# Swapping side chains on a nanobody against a WYL domain protein

The target is a WYL domain-containing protein from Bacteroidales, and the sequence used here may be just one domain of it.

Target sequence: MPLRRIVIKCTGEQPQYLRALPLHYSQEETEQHDGWSLFGYYLAPTNEFYRKILAPREFMEIVSPEEVRQEYAAILEKMLGQHR

Starting nanobody: QVQLVESGGGLVQAGGSLRLSCAASGSTFSSYTLGWYRQAPGKERELVAAILPRGIAVYADSVKGRFTISRDNAKNTVYLQMNSLKPEDTAVYYCNFVGERLGSSGELEPDYWGKGTPVTVSS

In silico complex, binder last:
């Protein structure tokens, strides 16, 4: 599976947690604001990666690339359907 | 306003080496992540290597152990040393300067890209 540049927007307390315990050695906080941050990664978007993004629920959003964002959105849509 | 100029591409026999250079102008170089991508005819552009501001390098599996990315902040230049070249490395190689900042409209600002430098590896 190819290496991808992935950008994640984090809100709430997630930026603090990521600074304390990075998800991946390539982690960089590319923007830091009051209440939210952007984090960049170079990694393959495996199921293990998606599991890590799921744990913090709505406090982490895949911003790019669009293919990875939409693959994650499909997972979330299926989960939503299962709970309706 | 960042301008990126790649150089060092060319024709080389399999097993050979090339060193690509990318010089940046118009902005602070040292605080940004720099990358090399490549695109073969009929294929999508793919990440080859990137180097973070703190000096950590990442590589695509297909080039790990053969290619080395480095930066010279004094010269605002990033390098890609390509050893043990294979025909499958044939592509146009592009230098990339990672933007990834929210603009005034709330959209991510685009990355900056060079014009590309072609590399052909003959068998």
């Amino acid at each position: 599976m190819p290496l991808r540049r992935i950008v994640i927007k984090c809100t709430g307390e997630q930026p603090q947690y990521l600074r304390a315990l990075p998800l991946h050695y390539s982690q960089e906080e590319t923007e830091q604001h009051d209440g939210w941050s952007l984090f960049g990664y170079y990694l393959a978007p495996t199921n293990e990666f998606y599991r890590k993004i799921l744990a913090p629920r709505e406090f982490m959003e895949i911003v790019s690339p669009e293919e990875v964002r939409q693959e994650y959105a499909a997972i979330l849509e299926k989960m939503l359907g299962q709970h309706r | 306003q960042v301008q990126l100029v790649e150089s060092g591409g060319g024709l080389v026999q399999a097993g050979g080496s090339l060193r690509l250079s990318c010089a940046a102008s118009g902005s602070t170089f040292s605080s940004y992540t720099l990358g090399w991508y490549r695109q073969a005819p009929g294929k999508e552009r793919e990440l080859v290597a990137a180097i973070l501001p703190r000096g950590i390098a990442v590589y695509a599996d297909s080039v790990k152990g053969r290619f080395t990315i480095s930066r010279d902040n004094a010269k605002n230049t990033v390098y890609l040393q390509m050893n043990s070249l294979k025909p499958e490395d044939t592509a146009v190689y592009y230098c990339n300067f990672v933007g990834e900042r929210l603009g005034s409209s709330g959209e991510l600002e685009p990355d900056y890209w060079g014009k590309g430098t072609p590399v052909t590896v003959s068998s």

The site lies mostly on β-strands, with a few loop residues alongside. It mixes charged target residues, such as Arg5, Glu28 and Glu31, with aromatic and aliphatic ones, such as Val7, Tyr25, Trp36, Tyr42 and Val63. The starting nanobody meets it with all three binding loops (CDR1, CDR2 and CDR3) and its framework residue Leu47.

Every structure and every effect on binding here comes from computation, not experiment. Each mutant carries one or more swaps in the template, the best nanobody so far, and is compared with it. Numbering runs sequentially along each chain instead of following an antibody scheme.

## L102W

Problem: Is L102W positive, negative or null for predicted affinity?

Solution: Positive, most likely. In CDR3, Leu102 rests against target Trp36 and makes a backbone hydrogen bond to Glu31. Tryptophan keeps both contacts and also reaches target Lys9, Leu38 and Val63, so its broad ring probably covers surface that leucine leaves exposed. This mutant becomes the template.

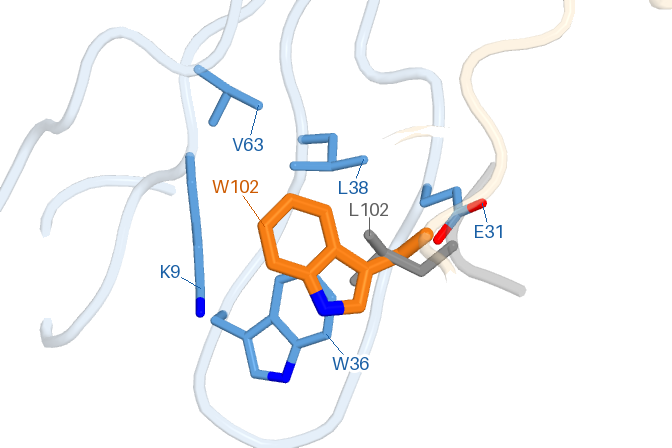
L102W, with the old side chain in gray, the new one in orange, and target Lys9, Glu31, Trp36, Leu38 and Val63 in blue. Throughout, dashed lines are the polar contacts of just the one model drawn; the description keeps to bonds found in a majority of the models.

## W102S

Problem: What does W102S do to binding?

Solution: It sharply weakens predicted binding, and the mutant cannot be placed reliably on the target. Small, polar serine presumably cannot replace the ring's packing against target Lys9, Trp36, Leu38 and Val63. The template keeps Trp102.

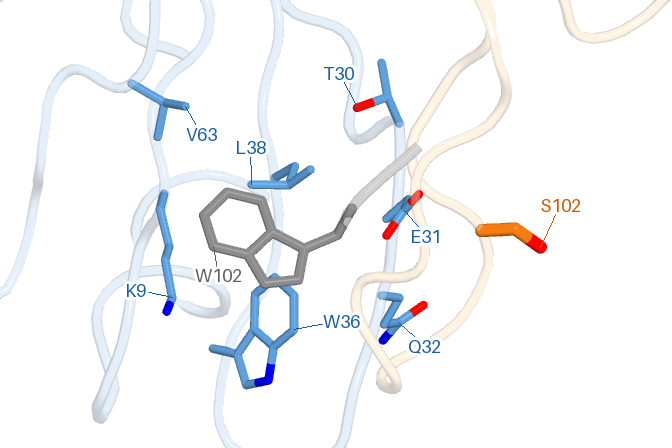
W102S beside target Lys9, Trp36, Leu38 and Val63.

## L52F

Problem: Suppose L52F is present. Does the nanobody become a poorer binder?

Solution: Yes, a far poorer one is predicted. Leu52 in CDR2 nestles against target Ser26, Glu28 and Tyr42. No dependable complex emerges with phenylalanine, whose rigid ring may be too large for that space. Leucine stays.

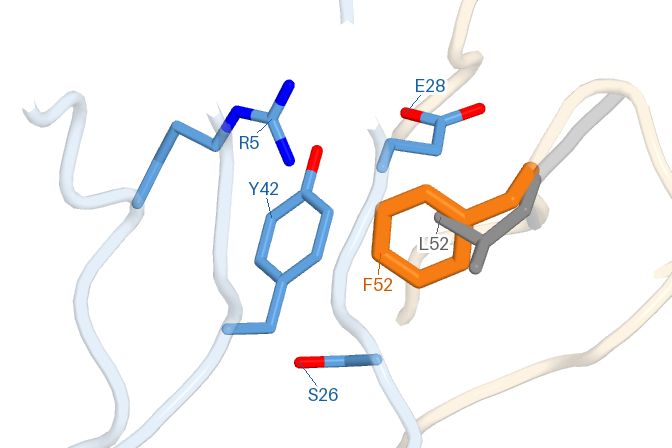
L52F among target Arg5, Ser26, Glu28 and Tyr42.

## L108I

Problem: Good or bad for binding: L108I?

Solution: Very bad, by prediction. Leu108 in CDR3 lies against target Val7 and Val63, while the isoleucine mutant finds no convincing fit. The two side chains are equally large but branch at different carbons, which suggests that shape matters here. The swap is dropped.

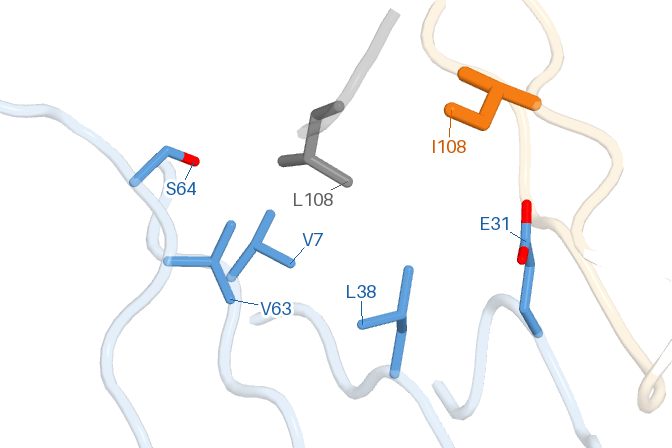
L108I near target Val7, Leu38 and Val63.

## T33L

Problem: How does T33L rate for predicted affinity: positive, negative or null?

Solution: Strongly negative, most likely. Thr33 in CDR1 hydrogen-bonds to target Glu28 and leans on Tyr42. Leucine adds bulk and removes the hydroxyl, and either change could explain why this mutant's placement is uncertain. Threonine stays.

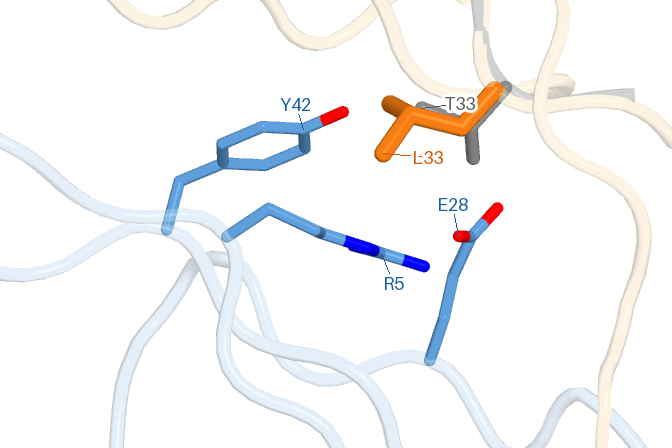
L33 of the T33L mutant beside target Arg5, Glu28 and Tyr42.

## T33N

Problem: What happens to binding with T33N?

Solution: Predicted binding falls steeply, leaving no trustworthy complex. Asparagine can form hydrogen bonds, but its longer, flat amide may not meet target Glu28 and Tyr42 as compact threonine does. Polarity alone seems insufficient, and the template keeps Thr33.

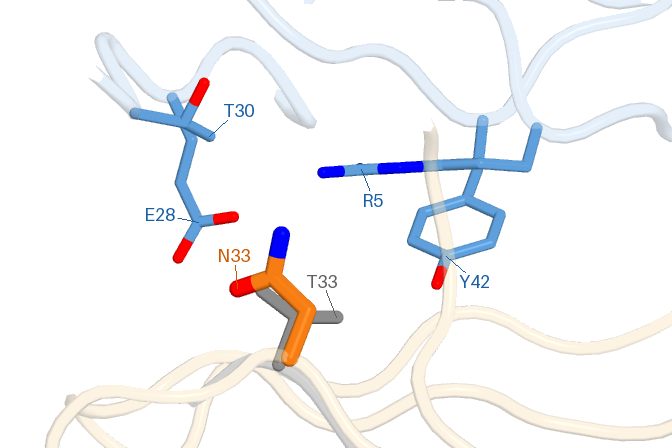
T33N with target Arg5, Glu28, Thr30 and Tyr42.

## A50M, E100D and R101Y

Problem: Suppose A50M, E100D and R101Y arrive together. Is the result a poorer binder?

Solution: Yes, it is expected to be much poorer. In the template, Ala50 in CDR2 sits against target Tyr42. In CDR3, Glu100 forms a salt bridge with target Arg5, and Arg101 grazes target Glu31. Methionine might crowd the tyrosine, or shorter aspartate might strain the bridge, but the mutant has no reliable structure and no single swap can be blamed. None is kept.

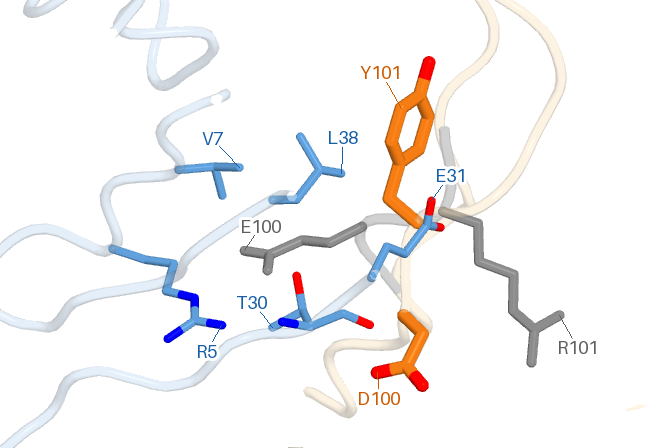
E100D and R101Y near target Arg5, Val7 and Glu31.

## E100V

Problem: Is E100V good or bad for binding?

Solution: Bad, by a wide computed margin. Valine cannot reproduce the salt bridge from the nanobody's Glu100 to target Arg5, and no clear binding arrangement appears. The position may need a polar partner for that arginine. The template is unchanged.

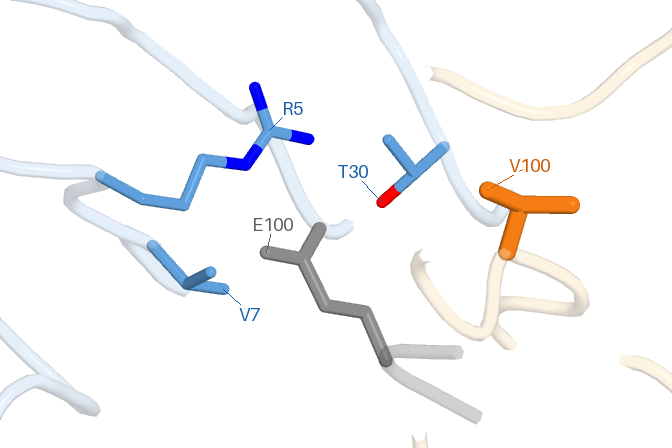
E100V beside target Arg5, Val7 and Thr30.

## P53V

Problem: Does P53V count as positive, negative or null for predicted affinity?

Solution: Positive, most likely. Pro53 in CDR2 simply rests on target Glu28, whereas valine makes a backbone hydrogen bond to it. Proline lacks a backbone NH, so the swap plausibly supplies a donor for the acidic side chain. This mutant becomes the template.

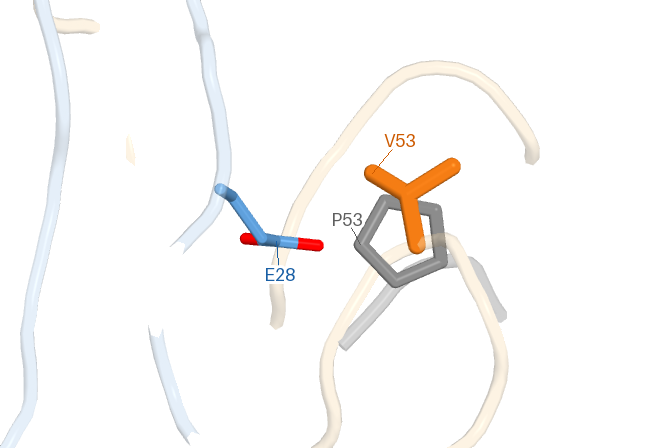
P53V next to target Glu28.

## L52R, R54E and V98I

Problem: What do L52R, R54E and V98I together do to binding?

Solution: They greatly weaken predicted binding, and the mutant's position is unresolved. The template's Leu52 contacts target Ser26, Glu28 and Tyr42, its Arg54 hydrogen-bonds to the backbone of target Tyr25 and Gln27, and its Val98 skims target Arg5 and Tyr42. Burying a charge at 52 or losing a donor at 54 could each hurt, but the effects cannot be separated. All three swaps are dropped.

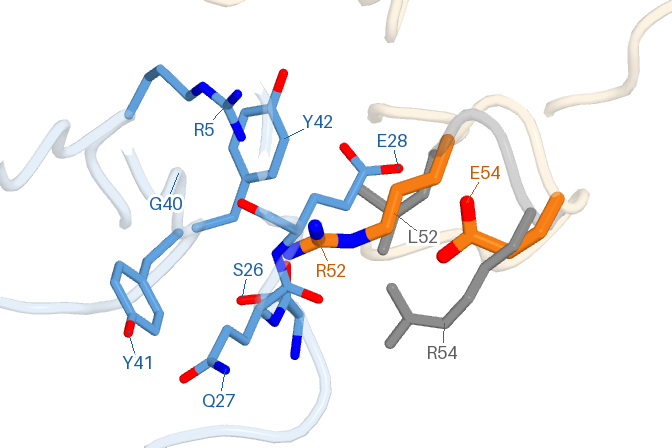
L52R and R54E near target Ser26, Gln27, Glu28 and Tyr42.

## L108F

Problem: With L108F in place, is the nanobody a poorer binder?

Solution: Yes, far poorer in the prediction. Leucine's fit against target Val7 and Val63 gives way to an uncertain complex. Since both phenylalanine and isoleucine fare badly, this patch appears to need more than just a greasy side chain. The template keeps Leu108.

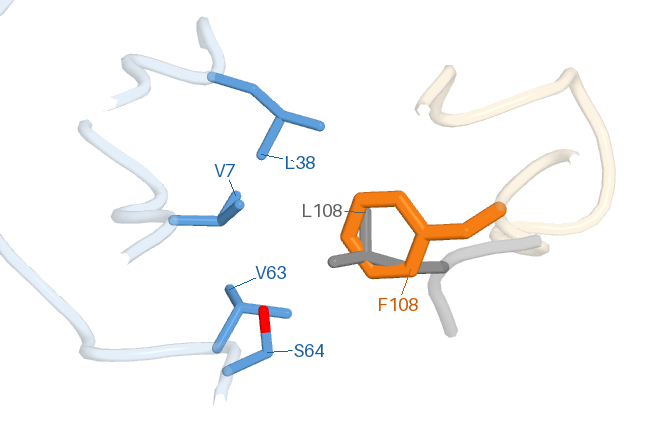
L108F with target Val7, Leu38, Val63 and Ser64.

## V98A

Problem: Good or bad for binding: V98A?

Solution: Bad, according to the prediction. Val98 in CDR3 only brushes target Arg5 and Tyr42, while alanine settles against Arg5. Elsewhere, the nanobody's Arg54 and Glu100 gain backbone hydrogen bonds to target Glu28 and Thr30, respectively. However, Glu100 also leaves target Val7 and comes close to target Glu28, where repulsion between like charges may outweigh the gains. The template is unchanged.

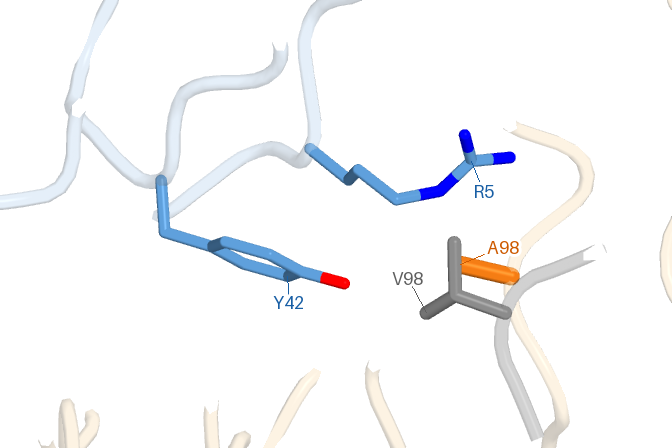
V98A beside target Arg5 and Tyr42.

## V58Q

Problem: Is V58Q positive, negative or null for predicted affinity?

Solution: Very negative, most likely. Val58 in CDR2 presses against target Tyr25 and Tyr42. Glutamine yields no credible fit, perhaps because a long, polar side chain suits those rings less well than a compact, nonpolar one. Valine stays.

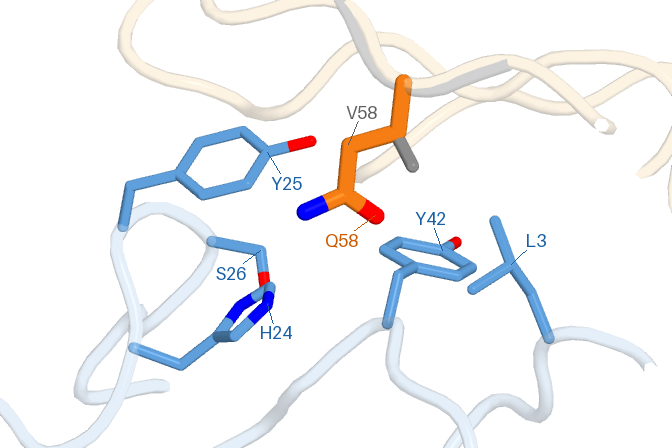
V58Q near target Leu3, Tyr25 and Tyr42.

## A50G, V98A and E100N

Problem: What does combining A50G, V98A and E100N do to binding?

Solution: It strengthens predicted binding. Gly50 retains only a trace of alanine's contact with target Tyr42, and Ala98 again settles against target Arg5. Asn100 replaces the salt bridge to Arg5 with a hydrogen bond and trades target Val7 for Thr30, where it packs and makes a backbone hydrogen bond. The nanobody's Thr33 and Leu47 also reach target Arg5 and Arg4, respectively, and its Leu34 gains a backbone hydrogen bond to target Tyr42.

V98A alone is unfavorable, so context matters. Neutral asparagine may avoid the repulsion suspected in that mutant, although no swap can take sole credit. All three enter the template.

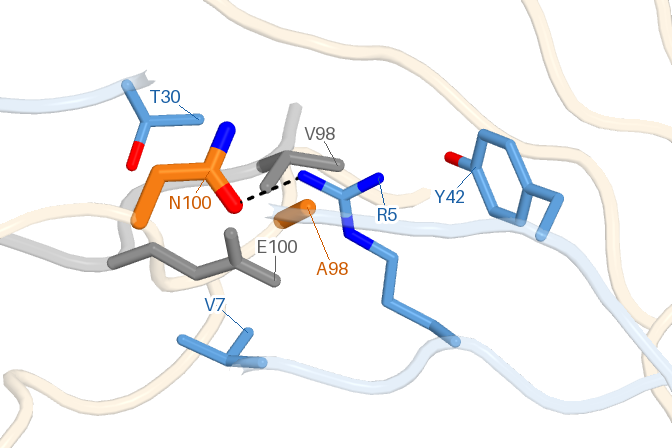
E100N and V98A with target Arg5, Val7, Thr30 and Tyr42.

## V53P, W102K and L108G

Problem: Suppose the nanobody carries V53P, W102K and L108G. Does it bind more poorly?

Solution: Yes, predicted binding is far poorer, with no well-defined complex. Proline removes the backbone NH near target Glu28, lysine replaces the ring against target Trp36 and Leu38, and glycine leaves no side chain for target Val7 and Val63. Any of these losses may contribute, and the template stands.

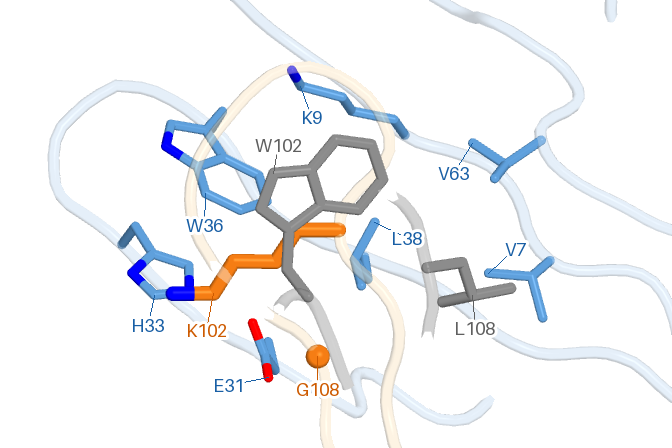
W102K and L108G near target Val7, Trp36, Leu38 and Val63.

## L52R, V58I and A98W

Problem: Taken together, are L52R, V58I and A98W good or bad for binding?

Solution: Very bad, as modelled. The template's Leu52 and Val58 both contact target Tyr42, while its Ala98 meets target Arg5. Each swap adds bulk, so crowding is plausible, but the mutant cannot be positioned well enough to tell. None is carried forward.

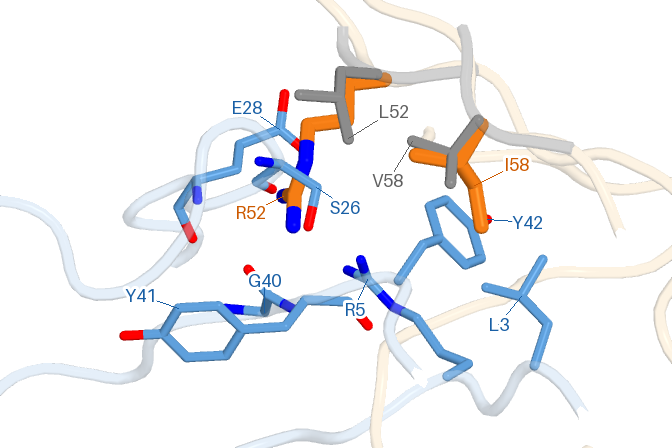
L52R and V58I among target Leu3, Ser26, Glu28 and Tyr42.

## W102R

Problem: How does W102R rate for predicted affinity: positive, negative or null?

Solution: Negative, most likely. Arginine keeps the contact with target Trp36 and the backbone hydrogen bond to Glu31, and even adds packing and a salt bridge with that glutamate. But it loses target Lys9, Leu38 and Val63, suggesting that broad coverage is worth more here than a charge pair. Tryptophan stays.

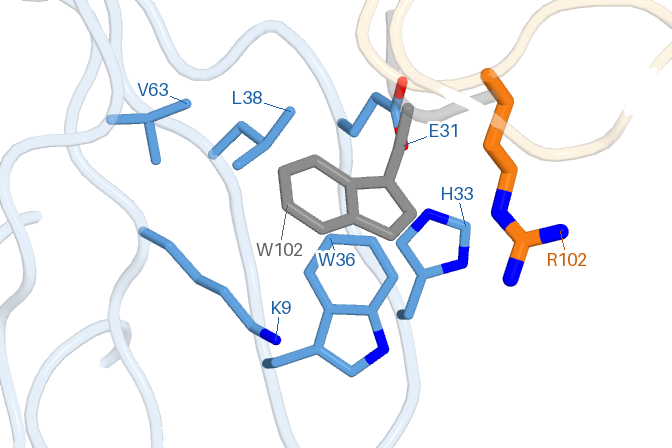
W102R beside target Lys9, Glu31, Trp36, Leu38 and Val63.

## E107T

Problem: What does E107T do to binding?

Solution: Nothing notable; predicted binding holds steady. Neither glutamate nor threonine at this CDR3 position makes a lasting contact with the target, which probably explains the tolerance. The template keeps Glu107.

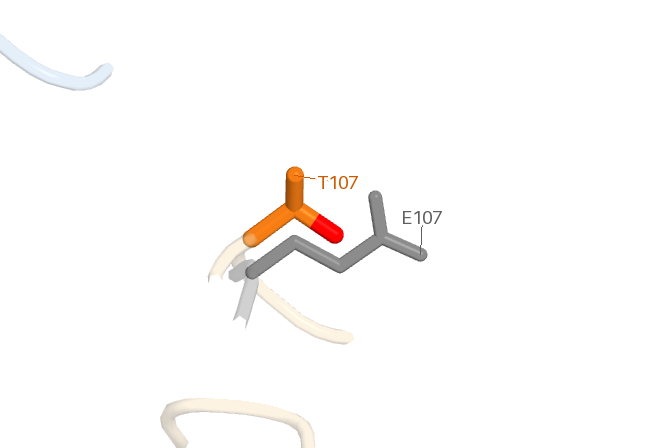
E107T, with no target residue close enough to be drawn.

## R101I

Problem: Suppose R101I is present. Is the nanobody a poorer binder?

Solution: Yes, it is predicted to be much poorer. Arg101 in CDR3 only grazes target Glu31 and Leu38, and isoleucine still grazes Glu31. These faint contacts do not explain so large a loss. Arginine stays.

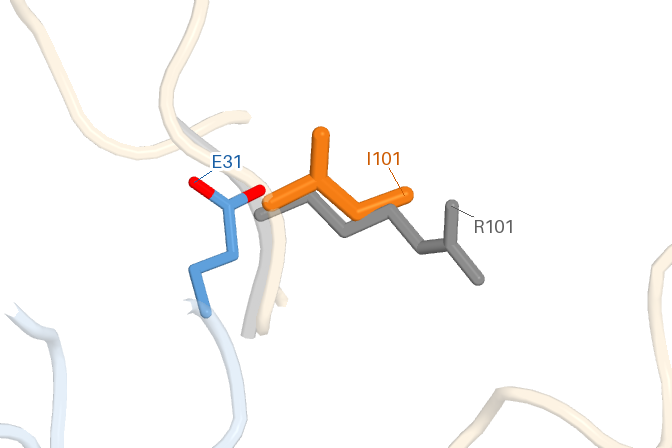
R101I next to target Glu31.

## The design with A50G, P53V, V98A, E100N and L102W

The best design overall carries these five swaps. It is predicted to bind far better than the starting nanobody, although confidence in its modelled interface is only moderate.

Final sequence: QVQLVESGGGLVQAGGSLRLSCAASGSTFSSYTLGWYRQAPGKERELVAGILVRGIAVYADSVKGRFTISRDNAKNTVYLQMNSLKPEDTAVYYCNFAGNRWGSSGELEPDYWGKGTPVTVSS

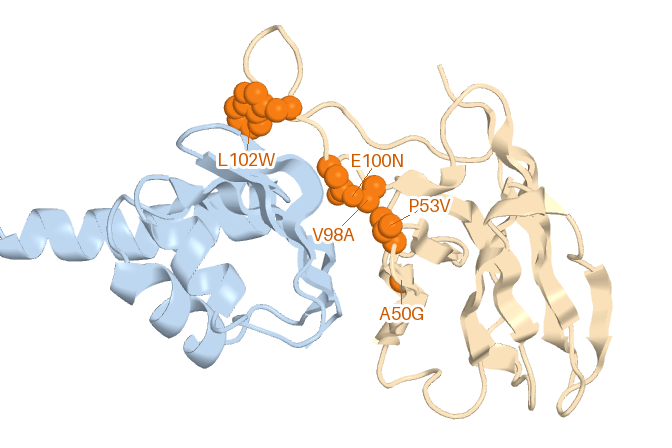
The whole final complex, with the target in pale blue, the nanobody in pale orange and the side chains that differ from the start as orange spheres.

## What this target wants from a binder

In CDR3, the predictions favor a broad aromatic side chain, tryptophan, at 102 to cover target Lys9, Trp36, Leu38 and Val63, and leucine at 108 against target Val7 and Val63. Near target Arg5 and Thr30, they favor a small Ala98 and a neutral, polar Asn100, as a package with Gly50 in CDR2.

Around target Glu28 and Tyr42, the preference is for well-placed hydrogen bonds and compact packing. The nanobody's Thr33 supplies a hydroxyl and its Val53 a backbone donor, while its Leu47, Leu52, Ile56 and Val58 form a nonpolar face across target Leu3, Tyr25 and Tyr42.

The predictions argue against larger side chains at binder positions 33 and 52, glutamine at 58, valine at 100, small or charged residues at 102, and even similar hydrophobic replacements at 108. They also argue against taking V98A on its own, or assuming that a lightly engaged residue such as the nanobody's Arg101 is free to change.